Minibinder design against MOB kinase activator 3A

The target is MOB kinase activator 3A: MCFMRGADSKRVSPSAAPPGTPFPKCFMQVAKKILSRLFRVFVHVYIHHFDRVSQMGAEAHVNTCYKHFYYFVTEFNLTDHKELEPLKEMTARMCH

The starting binder is: NAKKEIKRLIEITKELEDEVVSLIKKYKKQNSKEAKFFLKILSYIKALITSLRAILKSMYNFQ

The predicted pose of the binder on its target:
């Protein structure tokens, strides 16, 4: 019974904002599109250009930017897990 | 070809910057949470543009 009581709380929604004034749906759709495009830029940098980032000593700068961005967008549940897949292992290591 | 890719990423990210600036202006009259959200996104976009420009410069910095 403790599983069902804790896990079956219908008052808990992992993606929902607390009661109050959530963002409008049309805003959220625009925001998701912008964030998706921004994620794709990070993906390209990390997959195709990270050797150069490391050589120039900019790794910490780029990682800090990505980490803060990742935490921010996940707080709003604005990420698509499929878009995160290319960086899944890196993100887990960096943001653990 | 890597220089061309970085130049294209800078273009894409500048387009995103312009879009977000327009959205901030749309919402800012109301001092709304939407404007604050996009102000934060703008900070990440600007940091990324700075990084991309540094990467591009390093690709031209040969002996």
């Amino acid at each position: 019974m403790c599983f069902m009581r804790g896990a079956d709380s219908k008052r808990v929604s992992p993606s929902a904002a607390p009661p109050g004034t959530p963002f409008p749906k049309c805003f959220m759709q625009v925001a998701k599109k912008i964030l998706s495009r921004l994620f794709r830029v990070f993906v390209h940098v990390y997959i195709h250009h990270f050797d150069r980032v490391s050589q120039m000593g900019a790794e910490a700068h780029v990682n800090t930017c990505y980490k803060h961005f990742y935490y921010f967008v996940t707080e709003f549940n604005l990420t698509d897990h499929k878009e995160l897949e290319p960086l899944k292992e890196m993100t887990a290591r960096m943001c653990h | 070809n890597a220089k061309k890719e970085i130049k294209r990423l800078i273009e894409i990210t500048k387009e995103l910057e312009d879009e977000v600036v327009s959205l901030i202006k749309k919402y800012k009259k109301q001092n709304s949470k939407e404007a604050k959200f996009f102000l934060k996104i703008l900070s990440y976009i600007k940091a990324l543009i700075t990084s991309l420009r540094a990467i591009l410069k390093s690709m031209y910095n040969f002996q």

All structures and outcomes here come from computation, not from an assay.

The first step puts leucine in place of Ile6, tyrosine in place of Phe37 and leucine in place of Phe38, and appears to compromise predicted binding severely. Position 37 trades target Ala31 and Leu78 for Phe23 and Phe76, and Leu38 also loses Ala31, suggesting poorer coverage of this hydrophobic patch. The starting design remains the template, the best design so far, on which each step builds.

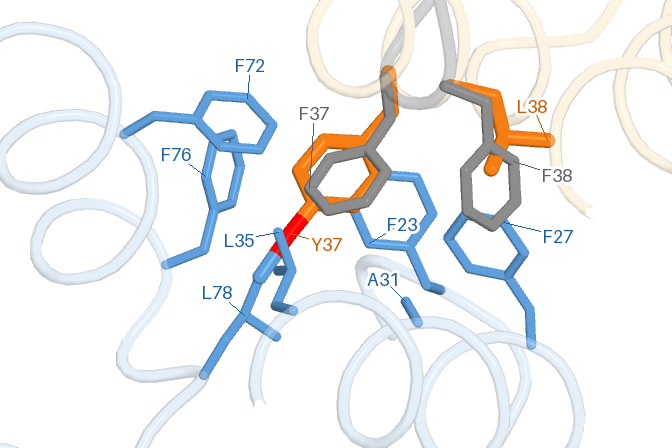
Tyrosine for Phe37 and leucine for Phe38 near target Phe27 and Ala31, with old side chains gray, new ones orange and target residues blue. In every panel, a dashed line is a polar contact in that particular model; a bond that most other predictions lack is treated as absent in the text.

With tryptophan in place of Glu34, phenylalanine in place of Ile45 and methionine in place of Ala54, the binder is expected to bind far less avidly. The new side chains add target Pro24, Ile34 and His61 respectively, but binder Leu16 loses target Leu38. The added bulk may disturb neighboring packing.

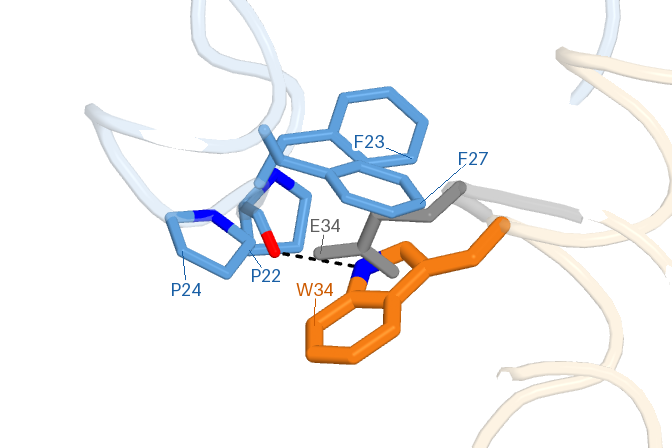
Tryptophan for Glu34 near target Phe23, Pro24 and Phe27.

Next come leucine in place of Ile41, methionine in place of Ala47 and glycine in place of Ser51. Predicted affinity worsens. Leu41 keeps the same partners and Met47 gains target His68, but Gly51 gives up target Val62. Glycine may also loosen the helix.

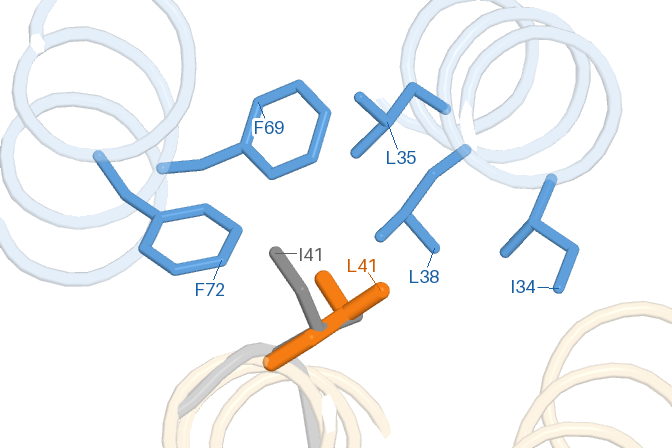
Leucine for Ile41 near target Leu35 and Phe72.

All told, the variant with valine in place of Ala2, arginine in place of Glu5 and isoleucine in place of Tyr44 is modelled to bind much more weakly. Position 5 loses its hydrogen bond to target His49. Position 44 loses one to the target's His68 backbone and trades Phe72 for Phe42.

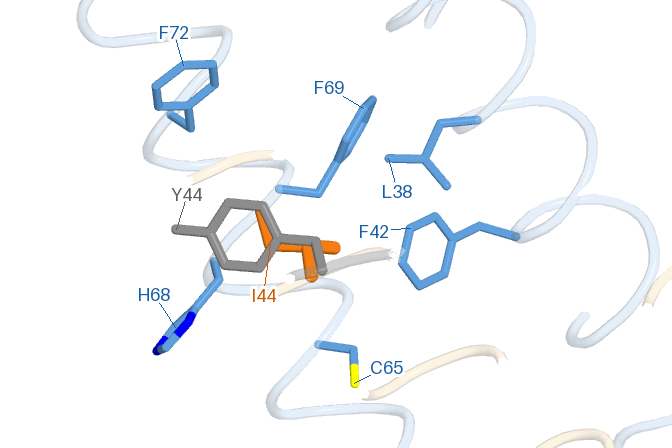
Isoleucine for Tyr44 near target Phe42, His68 and Phe72.

Where tyrosine stands in place of Phe38, threonine in place of Tyr44 and arginine in place of Ser58, computed affinity climbs. Tyr38 keeps its ring packing and hydrogen-bonds to the target backbone at Ala31, while the long Arg58 bonds to it at Met56. These gains may outweigh the smaller footprint of Thr44, which retains only target Phe69. This becomes the template.

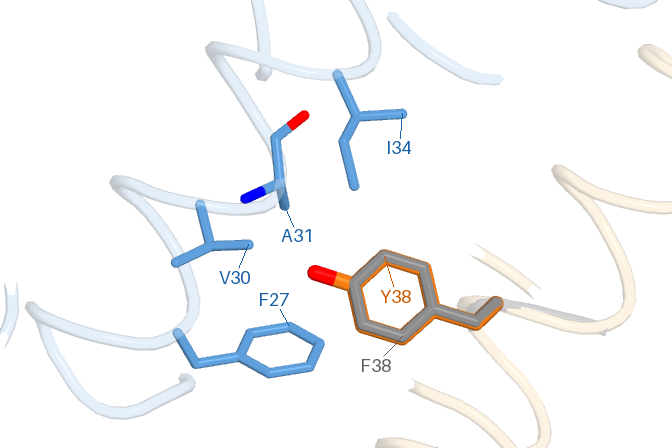
Tyrosine for Phe38 near target Phe27 and Ala31.

Putting isoleucine in place of Glu5, aspartate in place of Glu34 and valine in place of Ile41 appears to cut predicted binding sharply. The binder sits differently, Ile5 cannot keep the hydrogen bonds to target His44 and His49, and the shorter Asp34 leaves target Phe23 and Phe27. The template stands.

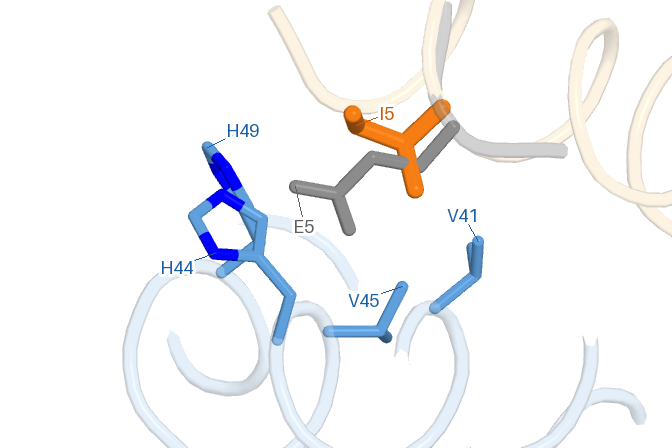
Isoleucine for Glu5 near target His44, Val45 and His49.

With phenylalanine in place of Leu16, aspartate in place of Met59 and tyrosine in place of Phe62, the modelled binder may well bind far less avidly. Phe16 keeps the same partners. Asp59 forms a salt bridge with target Arg52, but positions 59 and 62 both release target Met56, and the charge pair may not repay that hydrophobic loss.

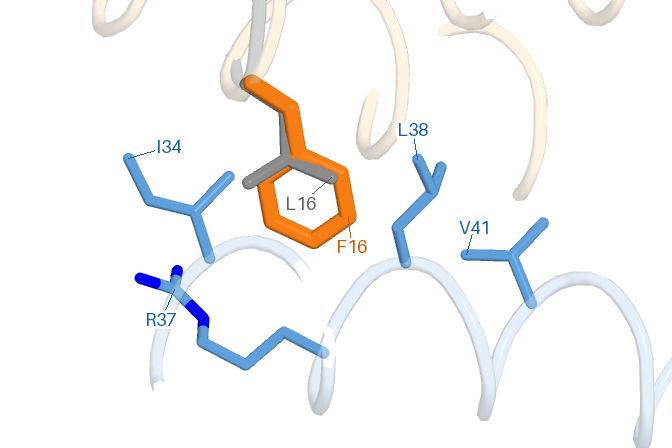
Phenylalanine for Leu16 near target Arg37 and Leu38.

The next step has leucine in place of Ala2, serine in place of Leu23 and leucine in place of Phe62. Predicted affinity worsens greatly. Leu2 reaches target His49 and Arg52, but Ser23 has no stable partner and Leu62 only grazes target Met56. The binder shifts, and its Tyr38 loses its hydrogen bond.

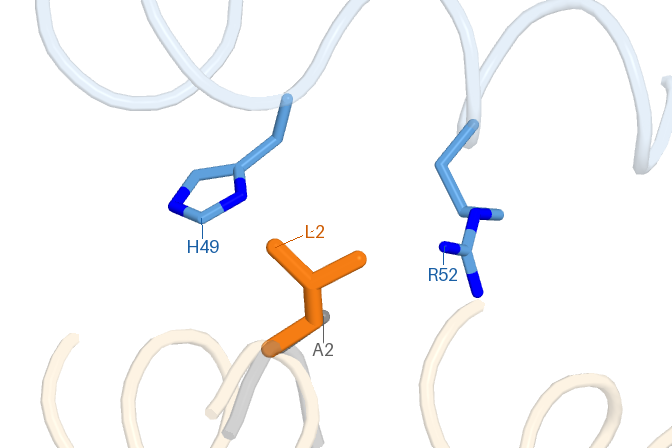
Leucine for Ala2 near target His49 and Arg52.

Overall, the variant with glutamine in place of Leu16, methionine in place of Leu48 and tryptophan in place of Met59 is predicted to bind much more weakly. Gln16 loses target Leu38, and binder Ser51 loses target Val62. Met48 and Trp59 keep their partners, so the contacts hardly explain so large a drop.

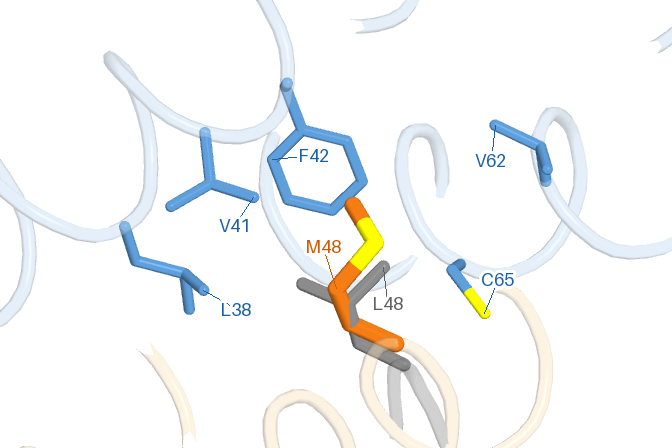
Methionine for Leu48 near target Val41 and Phe42.

Where isoleucine goes in place of Lys29, valine in place of Glu34 and tyrosine in place of Ser51, computed affinity falls. Position 29 stays off the interface and Val34 keeps the same neighbors. Tyr51 lacks serine's hydrogen bond to target His61, and binder Tyr38 loses its bond too, which may contribute.

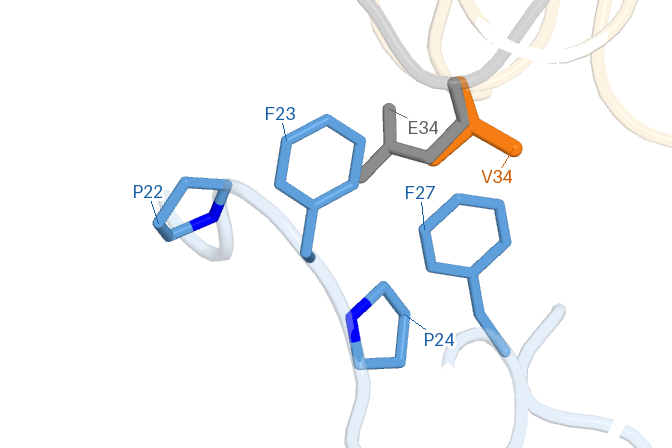
Valine for Glu34 near target Phe23 and Phe27.

Using leucine in place of Ile12, arginine in place of Glu34 and methionine in place of Ile41 appears about neutral for predicted binding. In a different pose, Arg34 leaves target Phe23 and Phe27, Met41 takes over those rings, and Leu12 meets target Arg37 and Leu38. Gains and losses seem to cancel, and the template is kept.

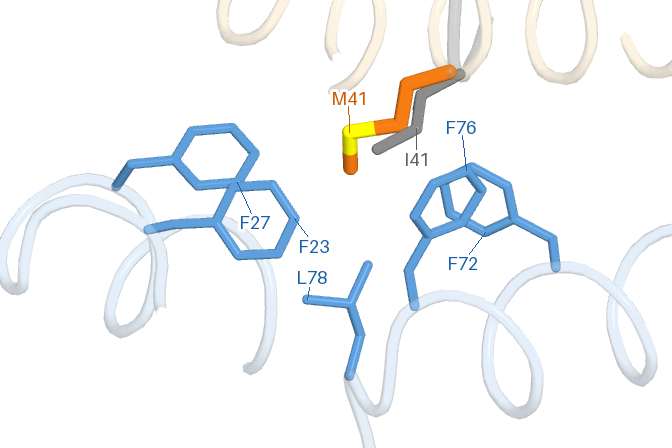
Methionine for Ile41 near target Phe23, Phe27, Phe72 and Phe76.

With proline in place of Thr44, isoleucine in place of Leu48 and threonine in place of Ser51, the binder is expected to bind less avidly. Pro44 loses target Phe69, Ile48 moves from target Val41 and Phe42 to Val62, and Thr51 no longer hydrogen-bonds to target His61. The middle of the binder's second helix seems less well seated.

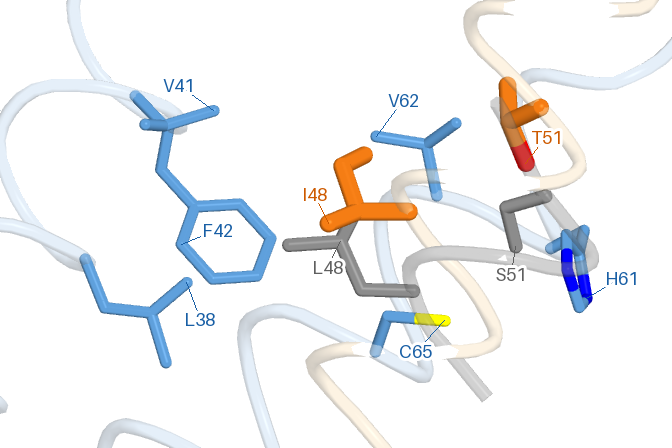
Isoleucine for Leu48 and threonine for Ser51 near target Phe42, His61 and Val62.

Next come leucine in place of Glu5, valine in place of Ala47 and histidine in place of Arg58. Computed affinity worsens steeply. The binder docks differently, with Val47 against target His68 and His58 still bonded to the target backbone. Leu5 packs more widely but forfeits the hydrogen bonds to target His44 and His49, one possible cost.

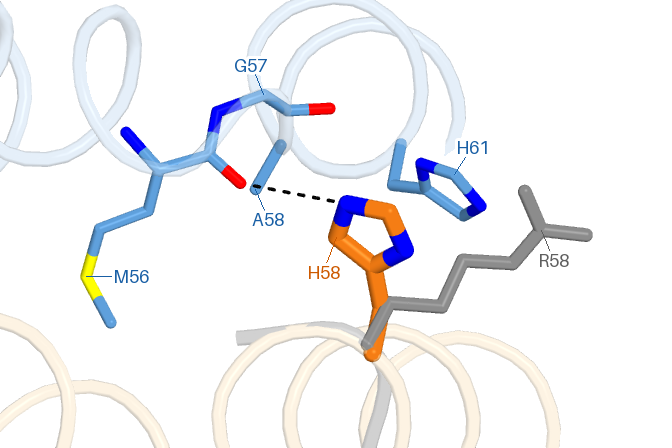
Histidine for Arg58 near target Met56, Gly57 and His61.

All told, the variant with serine in place of Leu9, tryptophan in place of Lys33 and leucine in place of Phe62 is modelled to bind more weakly. Little Ser9 only brushes target Val41 and His44, probably leaving them poorly covered. Trp33 gains target Phe27 but loses a hydrogen bond to the target's Thr21 backbone, while Leu62 retains target Met56.

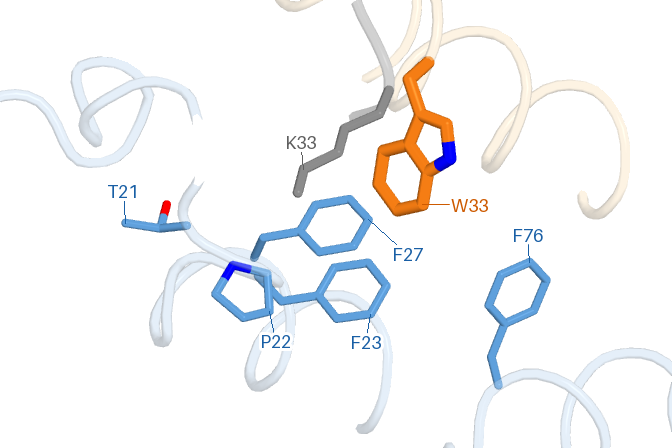
Tryptophan for Lys33 near target Thr21, Phe23 and Phe27.

Where glutamine stands in place of Glu5, lysine in place of Ala47 and histidine in place of Arg53, predicted affinity is roughly preserved. The pose changes, and neither Lys47 nor His53 holds a contact. Gln5 lies against target His44, Val45 and His49 without glutamate's hydrogen bonds, suggesting that these are not indispensable. The template stays.

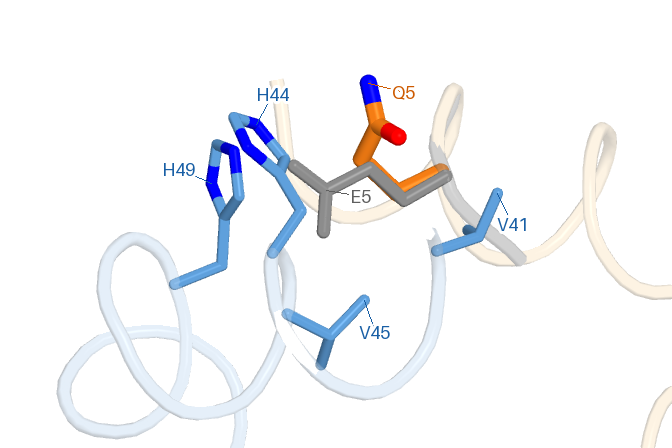
Glutamine for Glu5 near target His44, Val45 and His49.

Putting tyrosine in place of Leu9, phenylalanine in place of Ile12 and isoleucine in place of Leu16 appears to leave computed binding about level. Tyr9 hydrogen-bonds to target His49, Phe12 covers target Arg37 and Val41, and Ile16 keeps the same partners, while binder Glu5 loses its bond to target His44. This face seems to tolerate rings, but the changes are not kept.

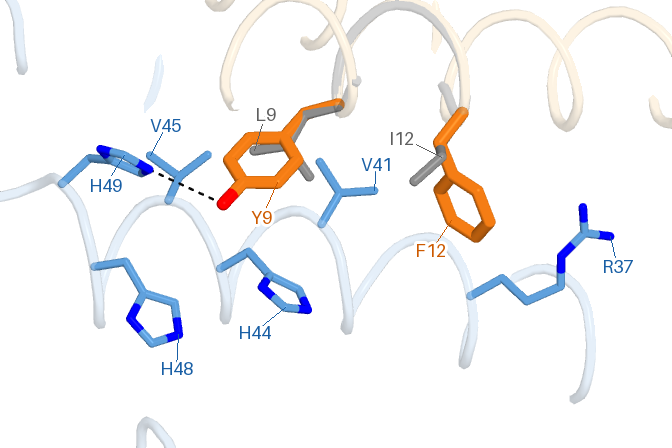
Tyrosine for Leu9 and phenylalanine for Ile12 near target Arg37, Val41 and His49.

With glutamine in place of Leu16, aspartate in place of Glu19 and proline in place of Ser51, the binder is predicted to bind more avidly. The pose shifts, and Gln16 keeps target Arg37 and Leu38 while hydrogen-bonding to the target's Ile34 backbone. Binder Glu15 takes over the salt bridge to target Arg37 from position 19, and Pro51 rests on target Cys65. Gln16 also features in an earlier losing variant, so its value probably depends on context. This becomes the template.

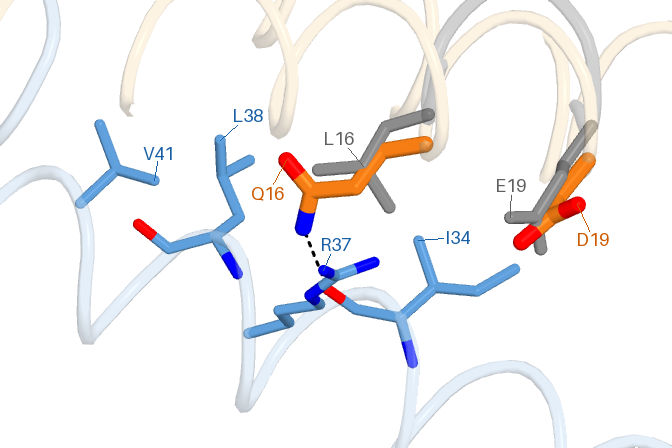
Glutamine for Leu16 and aspartate for Glu19 near target Ile34, Arg37 and Leu38.

The next step has serine in place of Glu5 and tyrosine in place of both Ile45 and Pro51. Predicted affinity worsens greatly. Ser5 still hydrogen-bonds to target His49, but Tyr45 leaves target Leu35 and Phe72, and Tyr51 leaves target Cys65. The binder shifts, perhaps to fit the rings, and its Glu15 loses the salt bridge. The template stands.

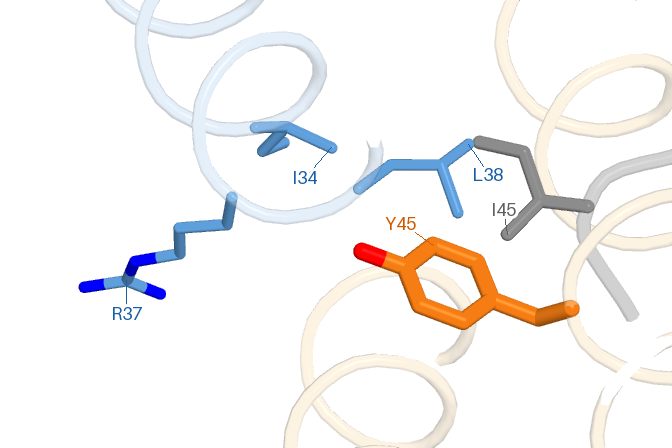
Tyrosine for Ile45 near target Ile34, Arg37 and Leu38.

The best design carries Gln16, Asp19, Tyr38, Thr44, Pro51 and Arg58. Its interface is modelled with confidence, and it is predicted to bind far better than the start.

Its sequence is: NAKKEIKRLIEITKEQEDDVVSLIKKYKKQNSKEAKFYLKILSTIKALITPLRAILKRMYNFQ

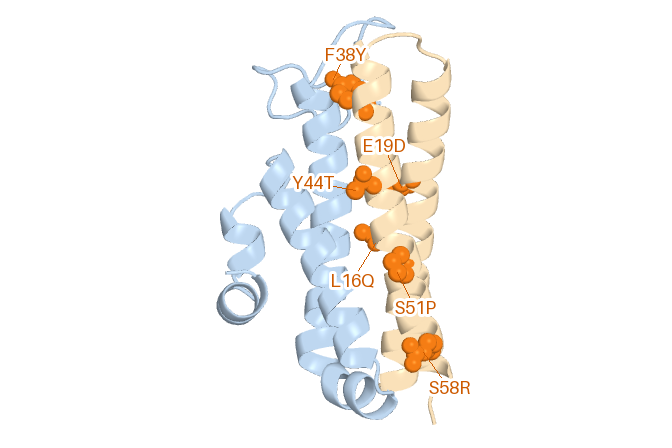
The final complex, with the target pale blue, the binder pale orange and side chains that differ from the start as orange spheres.

The predictions favor a continuous hydrophobic face on the binder's second helix, although grouped changes leave no single residue's contribution isolated. Binder Phe37, Tyr38, Ile41 and Leu42 cover target Phe27, Phe72 and Phe76. The aliphatic Ile45, Leu48, Ile49 and Leu52 continue over target Leu35, Leu38, Val41, Phe42 and Phe69, with compact Thr44 and Pro51 alongside. Binder Arg58, Met59 and Phe62 surround target Met56 with long or aromatic side chains.

On the first helix, they favor nonpolar Leu9 and Val20 among polar partners: Glu5 for target His49, Glu15 for target Arg37 and Gln16 for the target's Ile34 backbone. They disfavor combinations that put rings at binder positions 45 or 51, shrink leucines 9 or 23 to serine, or uncover target Met56. Extra contacts from a larger side chain do not by themselves signal better predicted binding.